# Fitting a nanobody to dUTP diphosphatase

How do you grip a greasy patch surrounded by charges? This site on dUTP diphosphatase offers isoleucine, leucine and tyrosine side chains to bury, with glutamates, a lysine and a histidine close by. A binder has to cover the nonpolar surface while leaving each polar group either a partner or access to water.

Here a nanobody is changed one substitution at a time, and each candidate is compared with the baseline, the best design so far. Nothing is measured in a lab: the structures are predicted, and each effect is judged by how a model rates the interface.

Target sequence: MSNLYIQRLTNLAVIPTRETADSAGMDVRACLWSETVTIYPPAGAKLERKPIEGIIGIYPGERALIPTGLKMSVDADHCIKFYPRSGLSLKNGMTLINCVGVGDRDYPGEYFITLVNHSHKVFLLEHGERCCQLMVERVEPVTVVEVEQLPGVESQRKGGFGSTGRK

Starting nanobody: EVKLVESGGGLVQPGGSLRLSCAASGFISRIFFIGWYRQTPGKQRDLVADISSSGSAGYGDSVKGRFTISRDNTKNTVYLQMNSLKPEDTAVYYCAAIDRKSRTEDYWGQGTQVTVSS

Folding the sequences together gives this model.
């Protein structure tokens, strides 16, 4: 059993929870506690957008740094990963621009969620609304070893590029 | 029940200007954002610009710097000032309003044609 340590930076922040005991992910909620949200338009310079009545608009093609009001850490050999919510992706065209957010164990700052709007409509995100999910995942400690030949791989199965996997 | 009535469309030469108006009536307190979408035949409606009740405006990338949305709260009317018009701006322009509860574009006007050609 490992621990997820959470520090709320404001009393407006919401502690991540599982919807059910069997849920794999923990809901992460927007915390619009700052004066503005940083927005990256599809073209042009980033800007600061002020929420209106606790709601931030994310326009088509924009990426937004959504505050969580949370600092987080985990035990040794673990990390935090942030995943899209399927409902937001399917119904609203919203996802994470980085696909999966990777939170290193030693990251010291507030966590932000990097939402992108792939739809043709403005997406309105309310303070406290679920915007992604997180999982605490084990990180296998490895030593990187460079070799001239991969161990356990037989060198002659085919003479050419038959059914070998391509990228 | 929110009703939106557009006006101001027409024919204009490239480089010209038009001003569209959208008058809102009915339960206007349900409106969170109101603005403009445009549609060419065979394509979906794309956001052009919108504005909140407090005057915060957003724009689609293709019109930023050329179009300005504004609001007159005493008349419950939203204006789209379209400058430096290009043939690519030719479309039917629809006023639309986002319902505060659903947070979707639940109310639409009839549309007004804008044609930019020499």
């Amino acid at each position: 059993m490992s621990n997820l340590y959470i520090q709320r930076l404001t009393n407006l922040a919401v502690i991540p929870t599982r919807e059910t005991a069997d849920s794999a992910g923990m809901d992460v909620r927007a915390c619009l506690w700052s004066e503005t949200v940083t927005i990256y338009p599809p073209a042009g310079a980033k800007l600061e957008r002020k929420p209106i009545e606790g709601i931030i608009g994310i326009y088509p093609g924009e990426r937004a740094l959504i505050p969580t009001g949370l600092k987080m850490s985990v035990d040794a050999d673990h990390c935090i990963k942030f995943y899209p919510r399927s409902g937001l992706s399917l119904k609203n065209g919203m996802t994470l621009i980085n696909c999966v957010g990777v939170g290193d164990r030693d990251y010291p700052g507030e966590y932000f969620i990097t939402l992108v709007n792939h739809s043709h409509k403005v997406f309105l995100l309310e303070h406290g609304e679920r915007c992604c999910q997180l999982m605490v995942e084990r990180v296998e400690p490895v030593t990187v070893v460079e070799v001239e030949q991969l161990p356990g791989v037989e060198s002659q199965r085919k003479g050419g590029f038959g059914s070998t996997g391509r990228k | 029940e929110v009703k939106l009535v557009e006006s101001g469309g027409g024919l204009v030469q490239p480089g010209g200007s038009l001003r569209l108006s959208c008058a809102a009536s009915g339960f206007i307190s349900r409106i969170f954002f109101i603005g403009w979408y445009r549609q060419t035949p065979g394509k979906q409606r794309d956001l052009v610009a919108d504005i909140s009740s407090s005057g915060s405006a957003g724009y689609g990338d293709s019109v930023k710097g050329r179009f300005t949305i504004s609001r007159d709260n005493t008349k419950n009317t939203v204006y789209l000032q379209m400058n430096s018009l290009k043939p690519e701006d030719t479309a039917v322009y629809y006023c639309a309003a986002i319902d505060r509860k659903s947070r979707t574009e639940d109310y639409w006007g009839q549309g007004t044609q804008v044609t930019v050609s020499s």

Residues are numbered sequentially along each chain, without an antibody numbering scheme. In the starting model, the binder's Phe32, Phe33 and Ile98 gather around the target's Leu124, while its Leu47 and Asp50 meet the target's Tyr59. Charged side chains on CDR3, the third of the binder's variable loops, reach the target's Glu53, Lys121 and Glu129.

## S52V

The first candidate puts valine in place of Ser52 in the binder's CDR2, and predicted affinity falls sharply. The serine only grazes the target's Ile52. Valine might seem a natural partner for isoleucine, but the model can no longer place the binder reliably. Its branched side chain may be awkward here, or the loop may need the serine's hydroxyl.

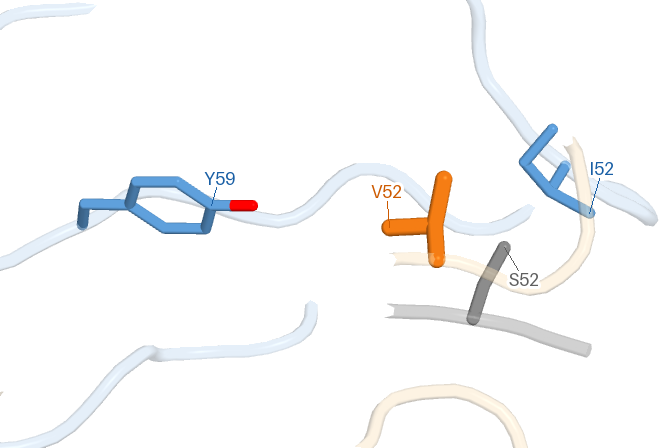
S52V beside the target's Ile52 and Tyr59, with the old side chain in gray, the new one in orange and target residues in blue. In every panel, a dashed line is a polar contact in that particular model; a bond that most other predictions lack is treated as absent in the text.

## S53R

Changing the neighbouring Ser53 to arginine also brings a large fall in predicted affinity. The serine sits just within reach of the target's Glu53, so a positive charge looks plausible. No dependable complex emerges, however, leaving no new contacts to explain the loss.

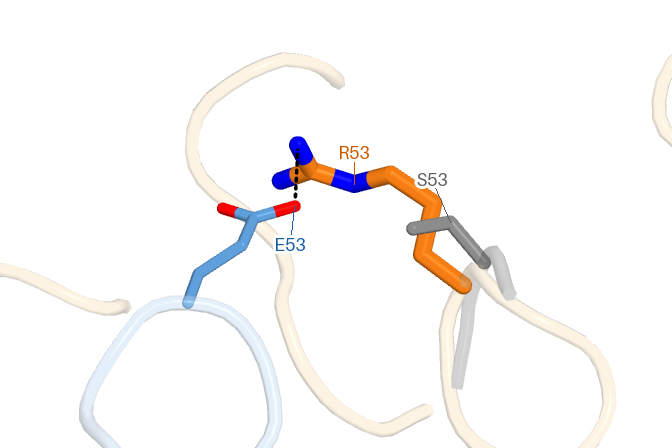
S53R with the target's Glu53.

## F32W

With tryptophan replacing Phe32 in CDR1, predicted affinity falls steeply. The phenylalanine lies against the target's Ile52, Ile55 and Leu124, whereas the variant has no convincing docked position. This hydrophobic cluster may have room for a phenyl ring but not for the wider indole.

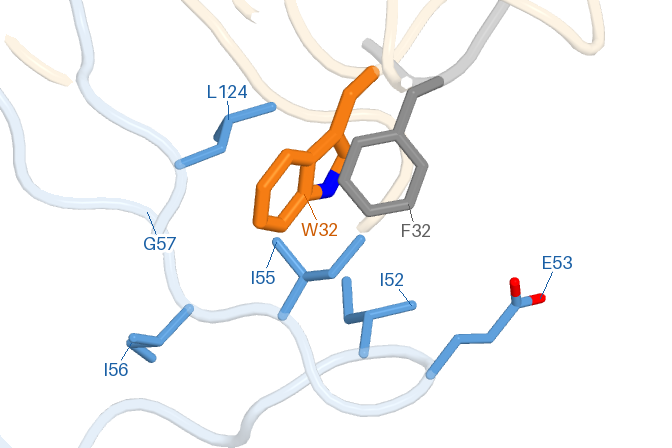
F32W among target residues including Ile52, Ile55 and Leu124.

## E105L

Leucine replaces Glu105 in CDR3, and predicted affinity rises. The glutamate rests against the target's Lys121 and forms a salt bridge with it. Leucine gives up the charge pair but keeps the packing, and the binder's framework residue Tyr37 now meets the same lysine.

Lysine carries its charge at the end of a hydrocarbon stalk. Covering that stalk may be worth more here than a salt bridge, which has to compete with water. E105L is carried forward into the baseline.

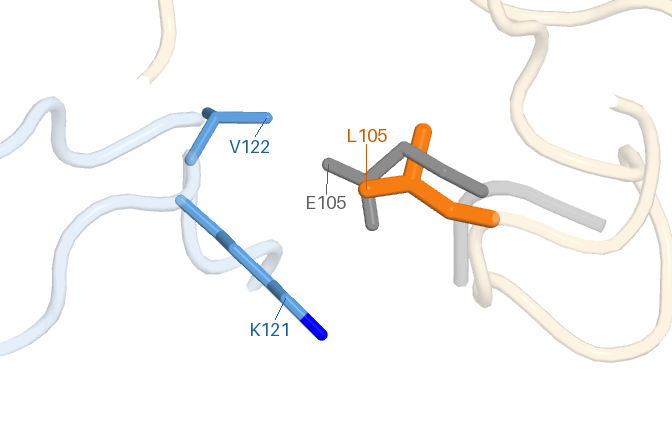
E105L beside the target's Lys121 and Val122.

## S53R on the E105L baseline

Arginine is tried again at binder position 53, and predicted affinity falls. This time the model shows a salt bridge to the target's Glu53, where serine makes only marginal contact. The binder's Arg100 already pairs with that glutamate, so another arginine may add too little to pay for immobilizing a long side chain near a like charge.

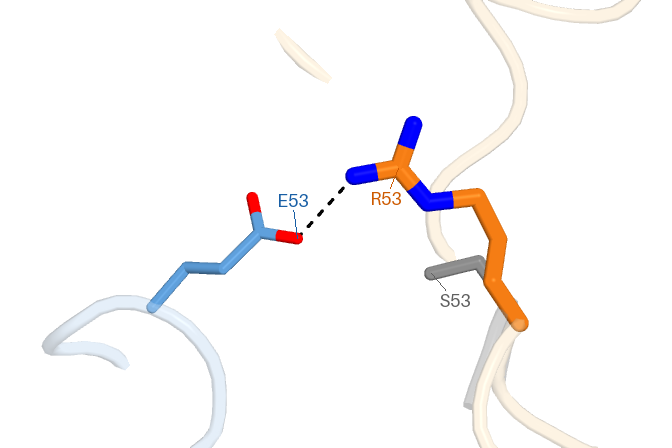
S53R and the target's Glu53 in close-up.

## G58I

Predicted affinity falls a long way when Gly58 in CDR2 becomes isoleucine. The glycine just brushes the target's Tyr59, and with isoleucine the binder's placement becomes uncertain. Glycine allows both close approach and unusual backbone angles, and either could matter here.

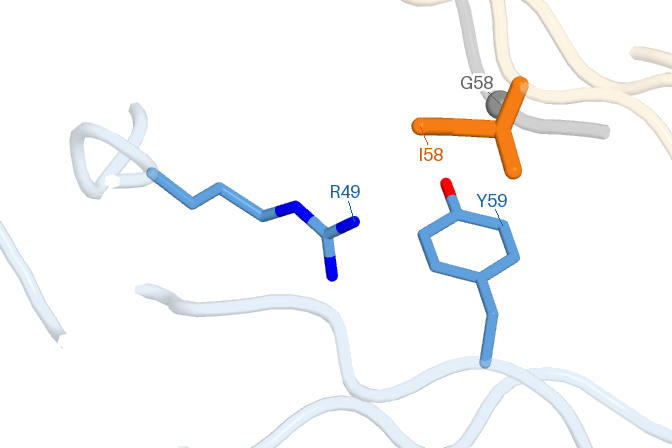
G58I near the target's Arg49 and Tyr59.

## R100K

Swapping Arg100 in CDR3 for lysine lowers predicted affinity. Both residues form a salt bridge with the target's Glu53, so the contacts alone do not explain the difference. Arginine's flat guanidinium group can hydrogen bond to both oxygens of a carboxylate, a geometry that may suit this spot better than lysine's amine.

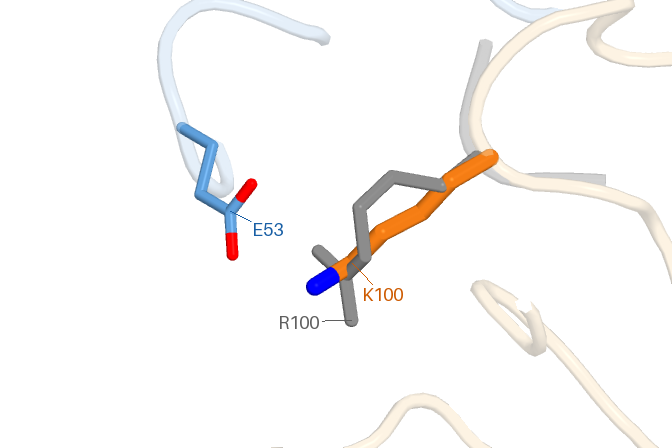
R100K opposite the target's Glu53.

## G58V

This candidate puts valine at the binder's Gly58, and predicted affinity falls. Valine turns a faint contact with the target's Tyr59 into real packing, but other packing disappears: the binder's Tyr37, Asp46 and Leu47 lose it with the target's Lys121, His120 and Pro60, respectively.

Together with G58I, this suggests that a branched side chain here props the framework away from the target. A local gain has to be weighed against the whole interface.

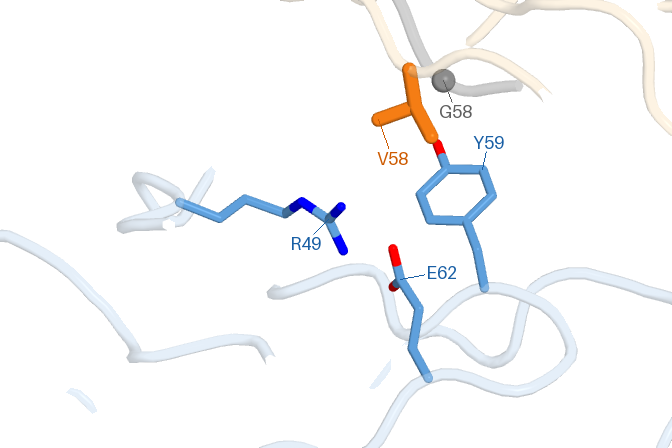
G58V with the target's Arg49, Tyr59 and Glu62.

## R103Q

Glutamine takes the place of Arg103 in CDR3, and the fall in predicted affinity is large. In the current baseline, the arginine lies along the target's Ile55 and Glu126 and forms a salt bridge with the latter. With glutamine, the model settles on no trustworthy arrangement. A shorter, neutral amide probably cannot supply the reach and charge that suit this acidic edge.

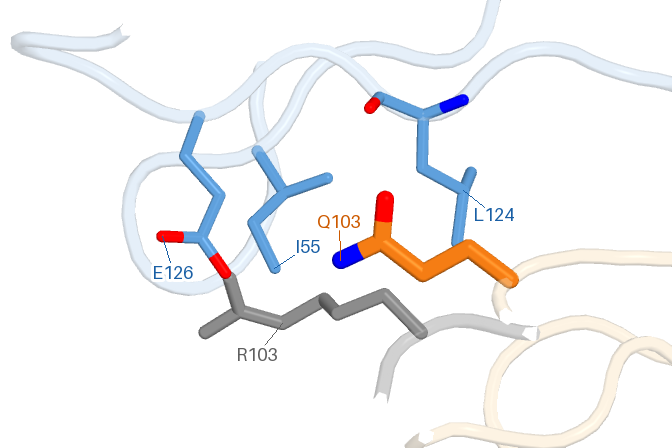
R103Q beside the target's Ile55, Leu124 and Glu126.

## F33W

Enlarging Phe33 in CDR1 to tryptophan makes predicted affinity fall. Phenylalanine leans on the target's Leu124, and tryptophan keeps that contact while extending to the target's Gly57 and Tyr59. The wider footprint does not account for the loss, though the bulky ring may keep its neighbours from seating well.

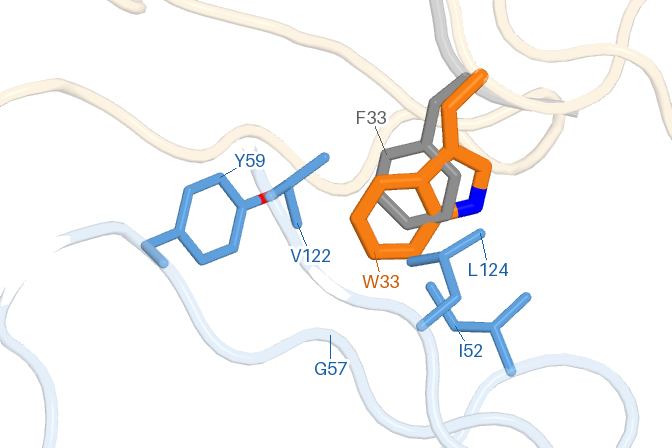
F33W among target residues including Gly57, Tyr59 and Leu124.

## R100L

When the binder's Arg100 becomes leucine, predicted affinity falls sharply. Leucine cannot form the salt bridge to the target's Glu53, and the modelled complex becomes unreliable. Since lysine costs less, positive charge seems to be the main requirement, with arginine's shape a further advantage. The trade of charge for hydrocarbon that helps at position 105 does not transfer here.

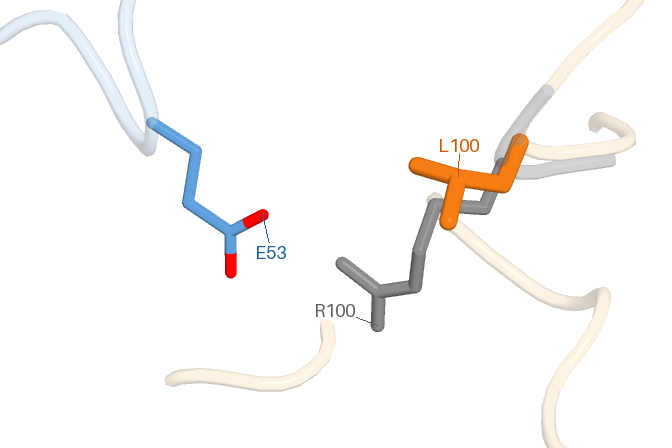
R100L next to the target's Glu53.

## F33L

Replacing the binder's Phe33 with leucine raises predicted affinity. Where phenylalanine presses against the target's Leu124, leucine only skims that residue and the nearby Tyr59 and Val122, so its own contacts do not explain the gain.

The series offers a clue: leucine does better than phenylalanine, which does better than tryptophan. Less bulk here may let the surrounding surfaces fit together more comfortably. F33L joins E105L in the baseline.

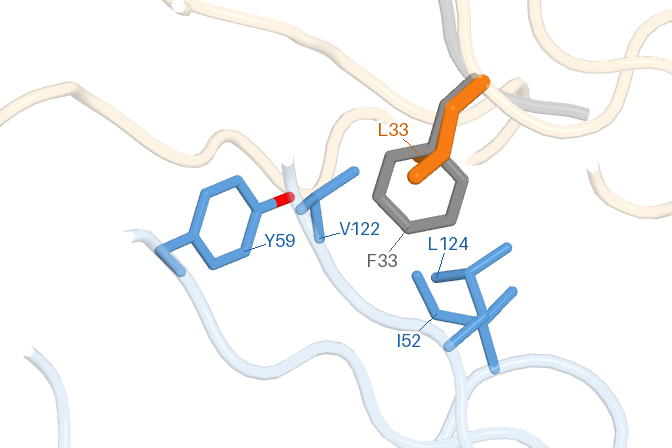
F33L with the target's Ile52, Tyr59, Val122 and Leu124.

## S56L

Leucine at Ser56 in CDR2 sends predicted affinity steeply down. In this baseline the serine hardly reaches the target's Ile52, and the variant yields no clear binding geometry. As at binder position 52, a small polar residue may suit the loop better, even with a nonpolar target residue nearby.

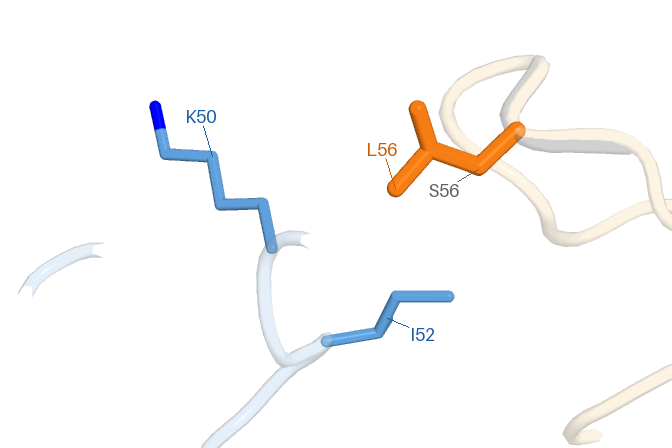
S56L laid onto the earlier design's pose, near the target's Lys50 and Ile52.

## F32W on the F33L+E105L baseline

Tryptophan returns at binder position 32, and predicted affinity again falls heavily. Phe32 still nestles against the target's Ile52, Ile55 and Leu124 in the baseline, and the variant cannot be docked with any certainty. Shrinking the adjacent residue does not rescue the larger ring, which suggests that the constraint belongs to position 32 itself.

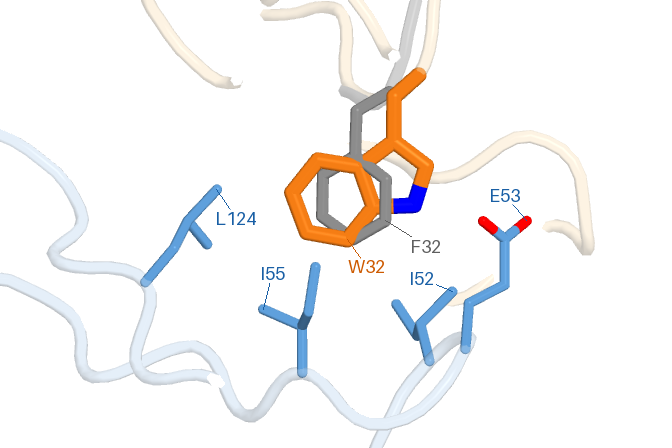
F32W laid onto the earlier design's pose, with the target's Ile52, Glu53, Ile55 and Leu124.

## D50S

Shortening Asp50 in CDR2 to serine produces a large fall in predicted affinity. The aspartate both touches the target's Tyr59 and hydrogen bonds to it, while the serine variant leaves the model unsure where the binder sits. Serine can hydrogen bond too, but it probably lacks the reach or charge to stand in for a carboxylate.

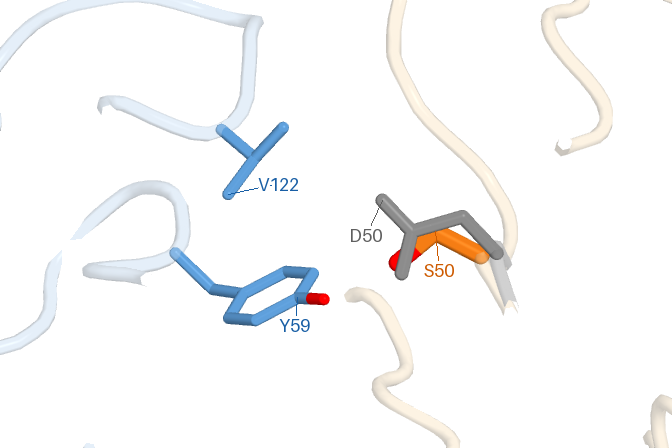
D50S laid onto the earlier design's pose, beside the target's Tyr59 and Val122.

## F33L+E105L

The best design is F33L+E105L. Its predicted affinity is far above that of the starting nanobody, although the model is only moderately confident of the interface.

Final sequence: EVKLVESGGGLVQPGGSLRLSCAASGFISRIFLIGWYRQTPGKQRDLVADISSSGSAGYGDSVKGRFTISRDNTKNTVYLQMNSLKPEDTAVYYCAAIDRKSRTLDYWGQGTQVTVSS

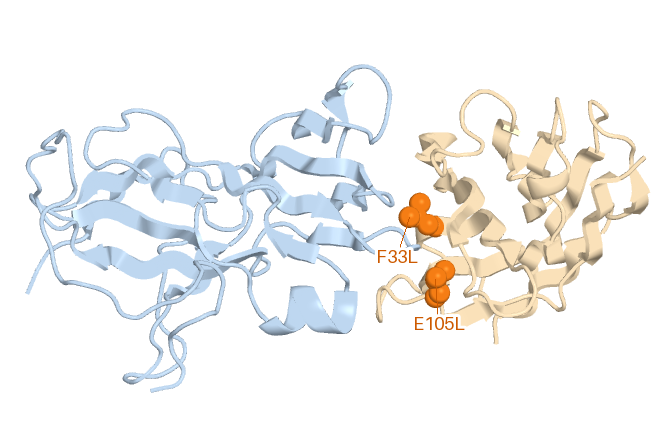
The whole final complex, with the target in pale blue, the binder in pale orange and the substituted Leu33 and Leu105 side chains as orange spheres.

## What this target wants from a binder

The predictions favor a closely fitted hydrophobic centre. The binder's Phe32 covers the target's Ile52, Ile55 and Leu124, with the binder's Ile98 also on Leu124. Position 33 does best with leucine, the smallest residue tried there.

Around that centre, the preferred chemistry depends on the partner. The target's glutamates favor arginine, with binder Arg100 pairing with Glu53 and binder Arg103 with Glu126 and Glu129. The target's Lys121 is better served by packing from Leu105 and Tyr37 than by an opposing glutamate.

The target's Tyr59 favors a hydrogen bond from the binder's Asp50. The framework extends this part of the interface, placing Leu47 on the target's Tyr59 and Pro60 and Asp61 on its Pro42, while Asp46 and the Leu47 backbone hydrogen bond to its His120. These framework positions are never varied, so their preferences remain untested.

The predictions argue against tryptophan at binder positions 32 and 33, against removing the charges at 50, 100 and 103, and against bulkier replacements for Ser52, Ser53, Ser56 and Gly58 in CDR2. On this surface, they favor keeping those small residues small, even where a larger one could make a new contact.